# Side-chain swaps in a nanobody against glycine cleavage system H protein

The target, glycine cleavage system H protein: MTKVTASLLYSEDHEWVQKLEGNRVRIGISDYAQDQLGDIVFVEHAEVNDQVTANEAMGTIESVKTASELYSPVSGTIVNVNEALEHAPEIINEEPYEAGWLIEVEMSNPAELDELLSESEYQNFVSEGEE

The starting nanobody: EVQLVESGGGLVQPGGSLTLSCAASGFTSTPDLMAWYRQAPGKKRELVAYILISGIAEYMKSVKGRFTISRDNAKNSVYLQMNSLRAEDTAVYYCAAYGKDPRSKYWGQGTLVTVSS

In silico complex, binder last:
């Protein structure tokens, strides 16, 4: 059987978005972001049923070096959170695109996905910033 | 004294199956999170799968659909059913469990899985 997985979309805040069924998306941070942060020791994110708004802060991620705000790439309602990160936040460093996901959101405005970067656009964005 | 003991490793042909087991003892309560890692010769140890006490599980991309992690909370055991094995699955597989403190991570001794003709 052949399955096609949609490519990830990215924000300039280094968060990825994976389309799921319907208007649901899964959200995490990119490999670049986890590398820049270093060893992650704590993740604070909103709870199930909380509202998030595109480009507004929705939580905090803390590493041994720094703390950074998480900004939502989409607007909607949080429908799932990654409970493993309470116990093992370093999973984000190990598997940022798979097991290290942060939240799932039921989008209220799916057109917001059109504002996000494709994988190739994001790679160019990161490459230009590394100068 | 926390102790994790893996078993079930061995030599298997490509396309074959193995079941790994890990028995956990010495925890004051059932670990909230248990995981399997693997390390191939010359490579970094990588996460294979994890499972929460609720039964929710996640997998690395290359094993999705072929491997299944499960746990038996009554027996304090975690299992990895490995199907459709490939040569690249050859590695020492390690069981990991997290104590109540998020930084309290415990490892087993490892069990070798060799996938070869």

The site is an acidic surface of helices and loops. Target A84, H87, A88, I91 and A99 offer packing surfaces among glutamates E83, E90, E94, E95 and E98. The nanobody meets them with its three CDR loops and its framework.

All structures here are computer models, and the binding effects are predicted from them, not measured. Swaps are always in the binder, and each mutant is compared with the parent sequence, the best design so far.

## Y50L

What happens when leucine replaces this CDR2 tyrosine?

Y50L is predicted to weaken binding. The tyrosine hydrogen-bonds to target N82 and lies against A84, I91 and A99. Leucine lacks its hydroxyl and reach, a plausible cost, though the mutant cannot be placed reliably.

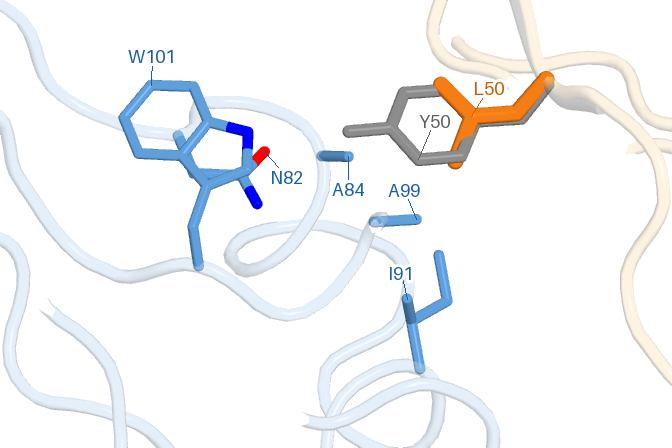
Y50L near target N82, A84, I91 and A99, with the old side chain gray, the new orange and the target blue. Only one of the repeated predictions is pictured each time, with dashes for its possible hydrogen bonds; the text goes by what most predictions agree on, which may be fewer bonds.

## L33K

How does lysine fare at this CDR1 position?

With L33K, computed binding goes down sharply. The leucine rests on target A84 and H87. Lysine's placement is uncertain, but burying a charge there would probably be costly, even on an acidic target.

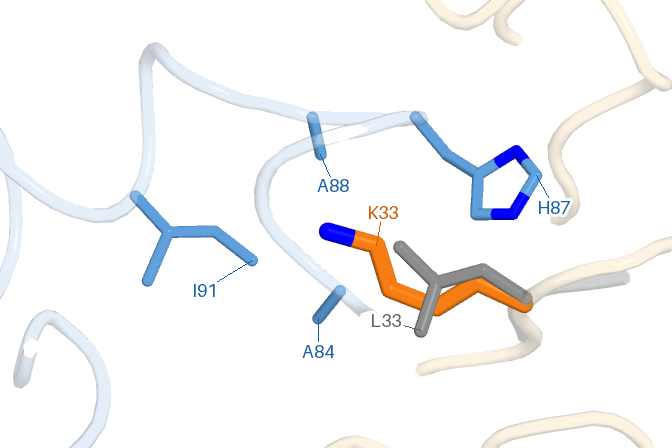
L33K overlaid on the parent's pose, near target A84, H87, A88 and I91.

## I56Y, E58D and R103S

What comes of changing CDR2 and CDR3 together?

The I56Y, E58D, R103S mutant is a poorer predicted binder, with no dependable pose. In the parent sequence, E58 touches target A99 and hydrogen-bonds to W101, while binder I56 has no lasting contact and R103 grazes target V41. Aspartate may be too short for that bond, but the swaps cannot be separated.

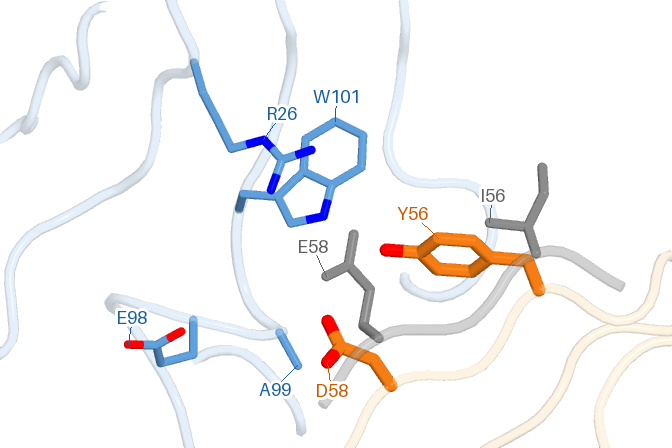
E58D and I56Y with target R26, E98, A99 and W101.

## P102H

Can histidine stand in for the CDR3 proline?

P102H comes out behind in the prediction. Proline sits against target H87 and restricts the backbone. Histidine may alter the loop's shape, although its contacts remain unresolved.

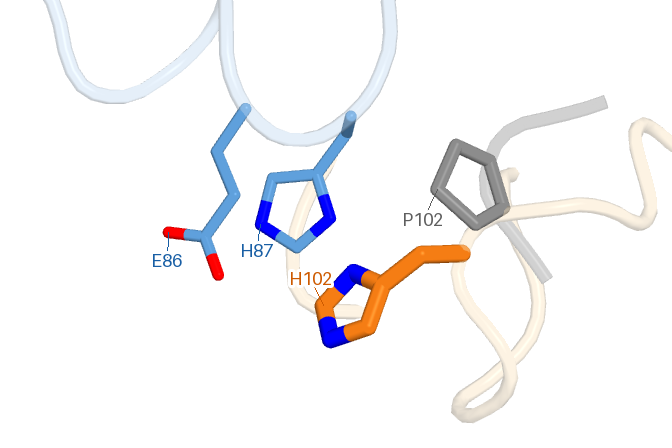
P102H beside target E86 and H87.

## D32G, Y50A and R103E

What does a swap in each CDR do?

Together, D32G, Y50A and R103E are predicted to diminish binding greatly. They remove the aspartate touching target H87 and the ring lying on target A84, I91 and A99, and add negative charge near an acidic protein. Any of these could contribute, and no clear pose emerges.

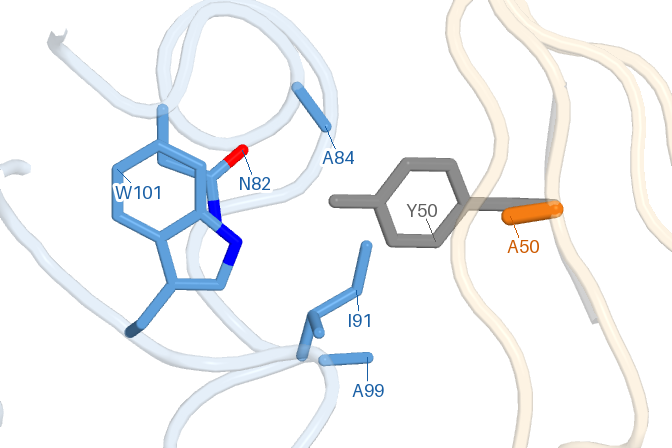
Y50A overlaid on the parent's pose, near target N82, A84, I91 and A99.

## D32M, Y50L and E58D

How does methionine at 32 combine with two earlier swaps?

D32M, Y50L and E58D are predicted to strengthen binding, and all enter the parent sequence. M32 keeps the contact with target H87, L50 retains only target A84, and D58 just brushes target A99 and W101. At target E98, binder K61 trades packing for a backbone hydrogen bond and binder K64 loses its salt bridge. Binder Y98 gains packing against target E90.

Methionine may suit the histidine ring better than aspartate does, but no mutant isolates it. Since Y50L alone fell behind, a swap's company may matter.

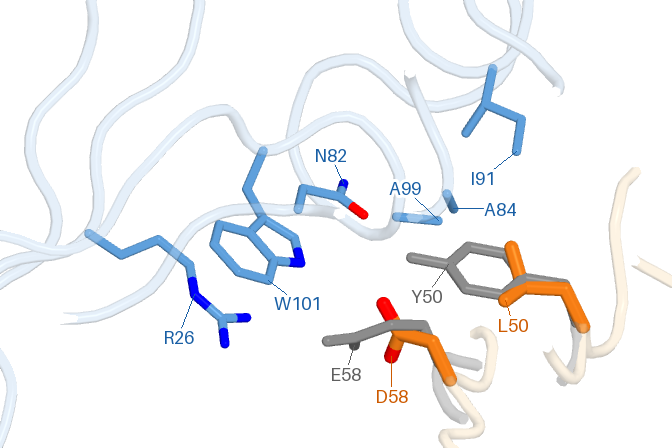
Y50L and E58D near target N82, A84, I91, A99 and W101.

## Y98W

What does a larger ring do in CDR3?

Computed binding goes up with Y98W, which is carried forward. Like tyrosine, tryptophan lies against target A88 and hydrogen-bonds to E90, though it gives up packing on that glutamate. Its broader ring may fit better while still supplying a donor.

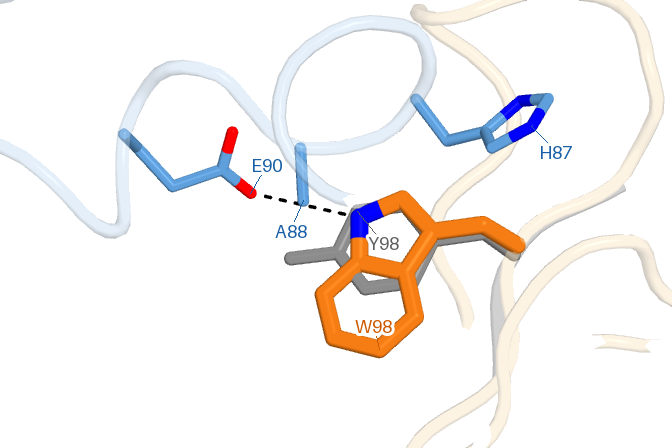
Y98W with target H87, A88 and E90.

## M32T

Does a small polar side chain suit this CDR1 position?

M32T is predicted to weaken binding. Threonine still touches target H87 and even adds a hydrogen bond to it. Methionine's longer nonpolar chain may be worth more, since a surface hydrogen bond must compete with water.

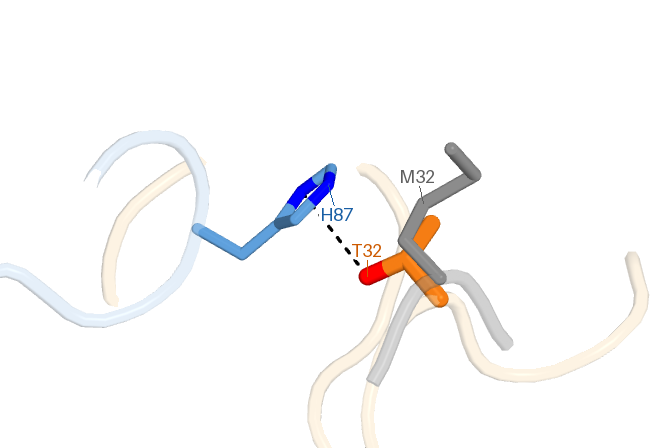
M32T beside target H87.

## P102G

What if glycine replaces the CDR3 proline?

P102G is a much poorer predicted binder, and its placement is uncertain. Proline only skims target H87 in the current parent sequence, so lost contact explains little. With histidine also falling behind, proline's likely role is to shape the loop.

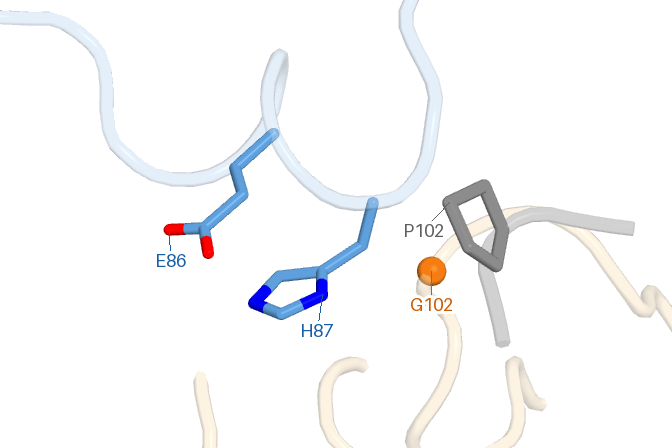
P102G overlaid on the parent's pose, near target E86 and H87.

## Y59T

How does threonine compare with tyrosine at the end of CDR2?

Y59T is predicted to boost binding and joins the parent sequence. The tyrosine hardly reaches target E98, and threonine makes no consistent contact. However, neighboring binder M60 now settles against target E95, E98 and A99, suggesting an indirect benefit.

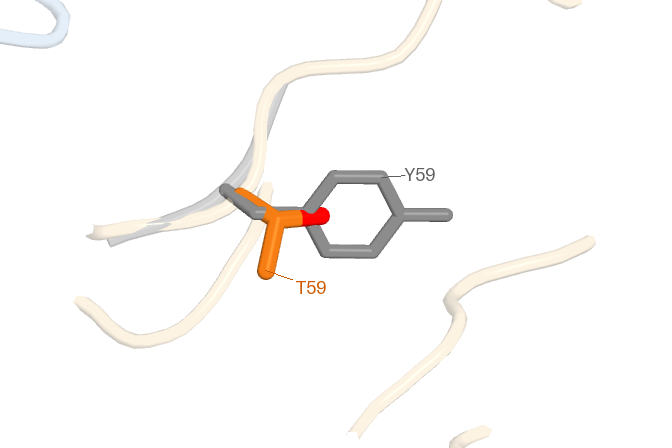
Y59T, with no target residue close enough to draw.

## L52F

What follows when this CDR2 leucine becomes aromatic?

L52F comes out far behind in the prediction. Phenylalanine keeps leucine's contacts with target E83 and A84, but binder L33 loses target H87 and binder L50 loses target A84. The ring may prop its neighbors away from the surface.

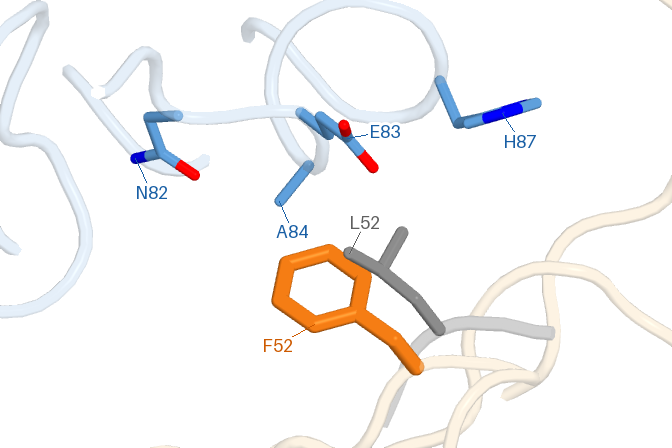
L52F with target N82, E83, A84 and H87.

## W98Y, R103Y and K105R

How does CDR3 respond to three swaps at once?

With W98Y, R103Y and K105R, computed binding drops steeply, leaving no trustworthy pose. In the parent sequence, W98 now touches target H87 as well as A88 and bonds to E90. Binder K105 forms salt bridges with target E90 and E94, while binder R103 has no stable partner. Undoing Y98W probably contributes, but each swap's share is unknown.

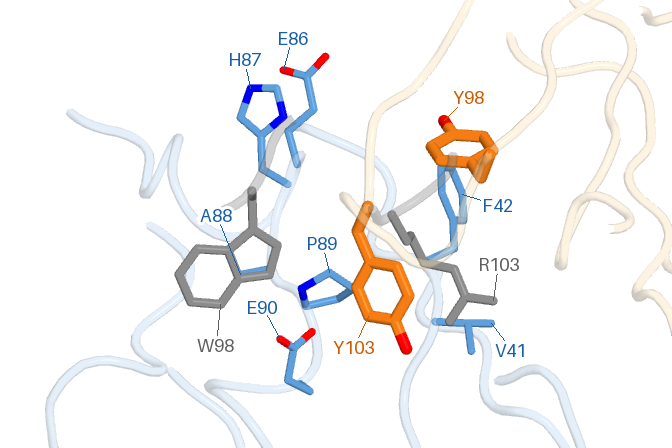
R103Y and W98Y near target V41, F42, H87, A88 and E90.

## M32D, L50Y and R103Y

What if two starting residues return, alongside a CDR3 tyrosine?

M32D, L50Y and R103Y are predicted to weaken binding greatly. D32 still meets target H87, but binder Y50 reaches only target A84, without its original hydrogen bond. Binder L52 loses target A84, and position 103 stays unengaged. Tyrosine at 50 may no longer fit, though it is not tested alone here.

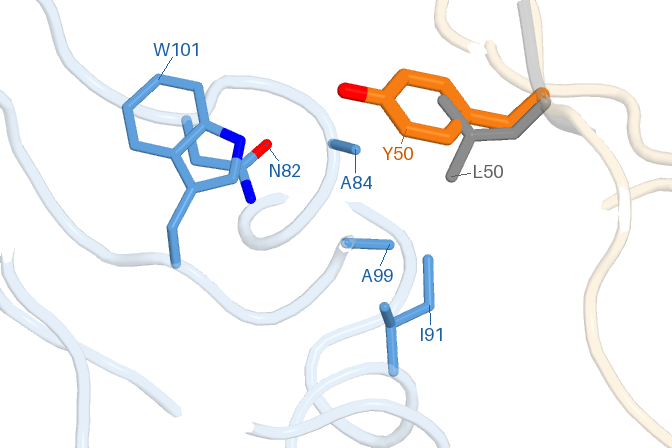
L50Y near target N82, A84, I91 and A99.

## L33F

Can phenylalanine take over from the CDR1 leucine?

L33F makes a far poorer predicted binder. Leucine fits against target A84 and H87, whereas the mutant finds no convincing arrangement. Taken with L33K, this suggests that both modest size and nonpolar character matter.

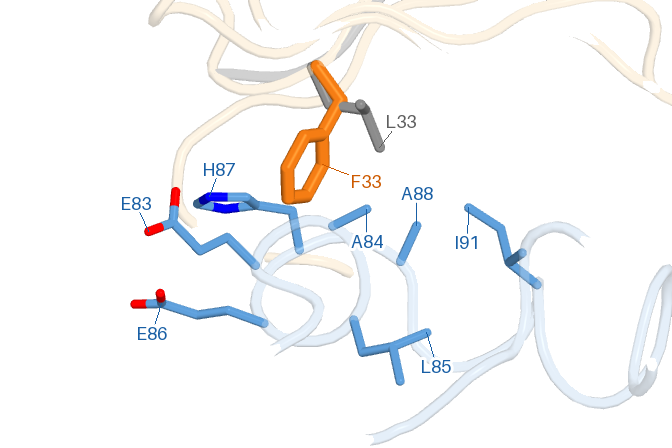
L33F overlaid on the parent's pose, near target A84, H87, A88 and I91.

## R103G

What does removing this CDR3 side chain do?

R103G leaves computed binding about the same, and the parent sequence stays. Neither residue holds a steady contact with the target, which fits the result. Binder K105 loses its salt bridge to target E94 without an evident net cost.

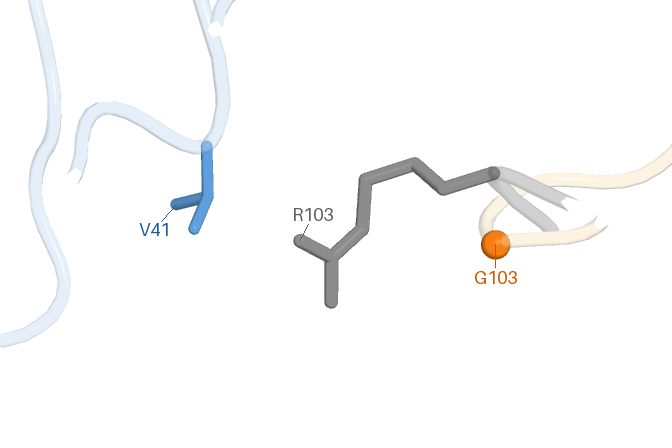
R103G near target V41.

## L33F, W98Q and R103K

What if CDR1 gains a ring while CDR3 gives one up?

L33F, W98Q and R103K together are predicted to diminish binding severely, and the nanobody shifts. F33 meets target H87 and A88, leaving A84. Binder Q98 hydrogen-bonds to target H87, replacing tryptophan's packing and its bond to target E90. Position 103 remains free.

Binder Y37 moves from target E94 to E90, and binder M32 loses target H87. New packing of binder L47 on target I91 and a backbone bond from binder K61 to target E95 apparently fail to compensate.

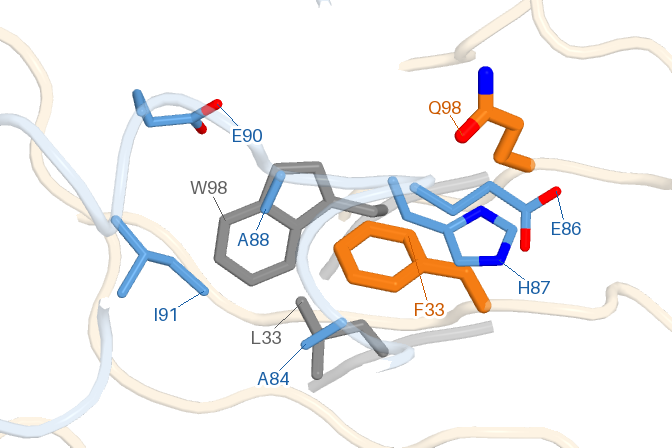
L33F and W98Q near target A84, H87, A88 and E90.

## W98F

Is one aromatic ring as good as another here?

Computed binding falls a long way with W98F. Tryptophan covers target H87 and A88 and hydrogen-bonds to E90. The mutant's pose is unsettled, but phenylalanine is smaller and lacks the donor that tryptophan and tyrosine share, which may explain the loss.

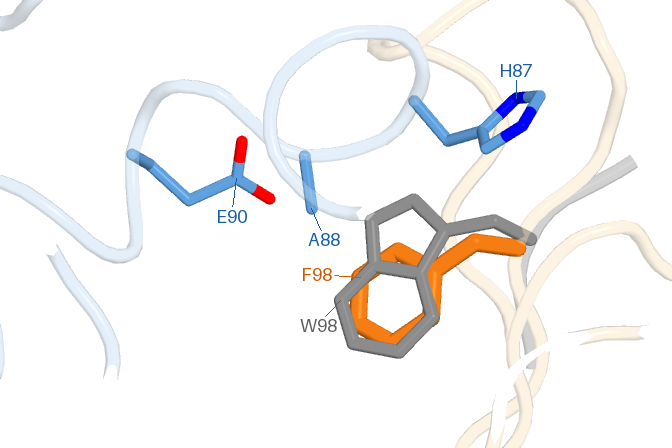
W98F overlaid on the parent's pose, near target H87, A88 and E90.

## L50W

How does tryptophan fare at this CDR2 position?

L50W lands far behind in the prediction. Leucine rests on target A84, and tryptophan may be too bulky for that space, though there is no reliable pose to confirm it.

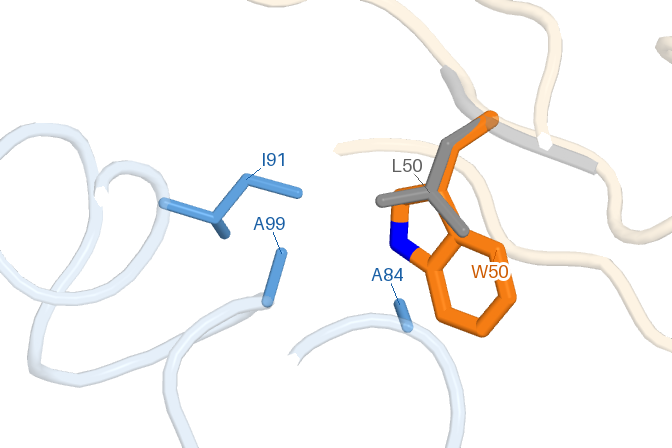
L50W overlaid on the parent's pose, near target A84, I91 and A99.

## The final design

The best design carries D32M, Y50L, E58D, Y59T and Y98W. It is a far better predicted binder than the start, with a confidently modelled interface.

Its sequence: EVQLVESGGGLVQPGGSLTLSCAASGFTSTPMLMAWYRQAPGKKRELVALILISGIADTMKSVKGRFTISRDNAKNSVYLQMNSLRAEDTAVYYCAAWGKDPRSKYWGQGTLVTVSS

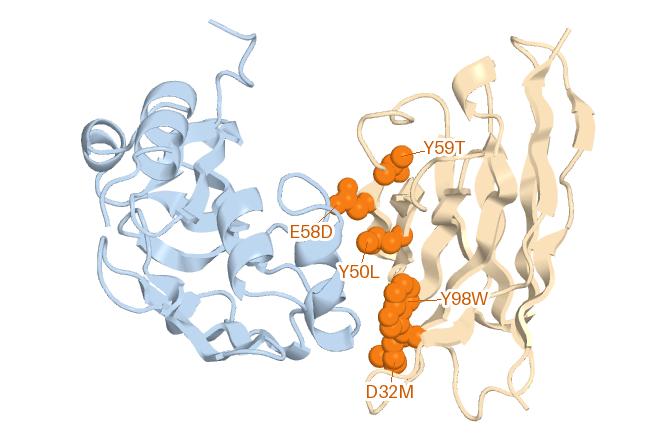
The final complex, with the target pale blue, the binder pale orange and changed side chains as orange spheres.

## What does this target want from a binder?

The predictions favor nonaromatic, hydrophobic side chains over target E83, A84 and H87, supplied by binder M32, L33, L50 and L52, although L50 is favored only in combination. At binder 98 they prefer a broad ring that covers target H87 and A88 and donates a hydrogen bond to E90.

Along the acidic edge, the final model retains binder Y37 bonded to target E94, binder K105 paired with target E90 and E94, and binder L47 against target E95. Binder K61 makes a backbone bond to target E98. Threonine at 59 appears to let binder M60 pack, proline is preferred at 102, and position 103 tolerates losing its side chain.

The predictions argue against lysine or phenylalanine at 33, phenylalanine at 52 or 98, tryptophan at 50 and threonine at 32. They favor a fit that keeps neighboring side chains in contact over bulk or a hydrogen bond added for its own sake.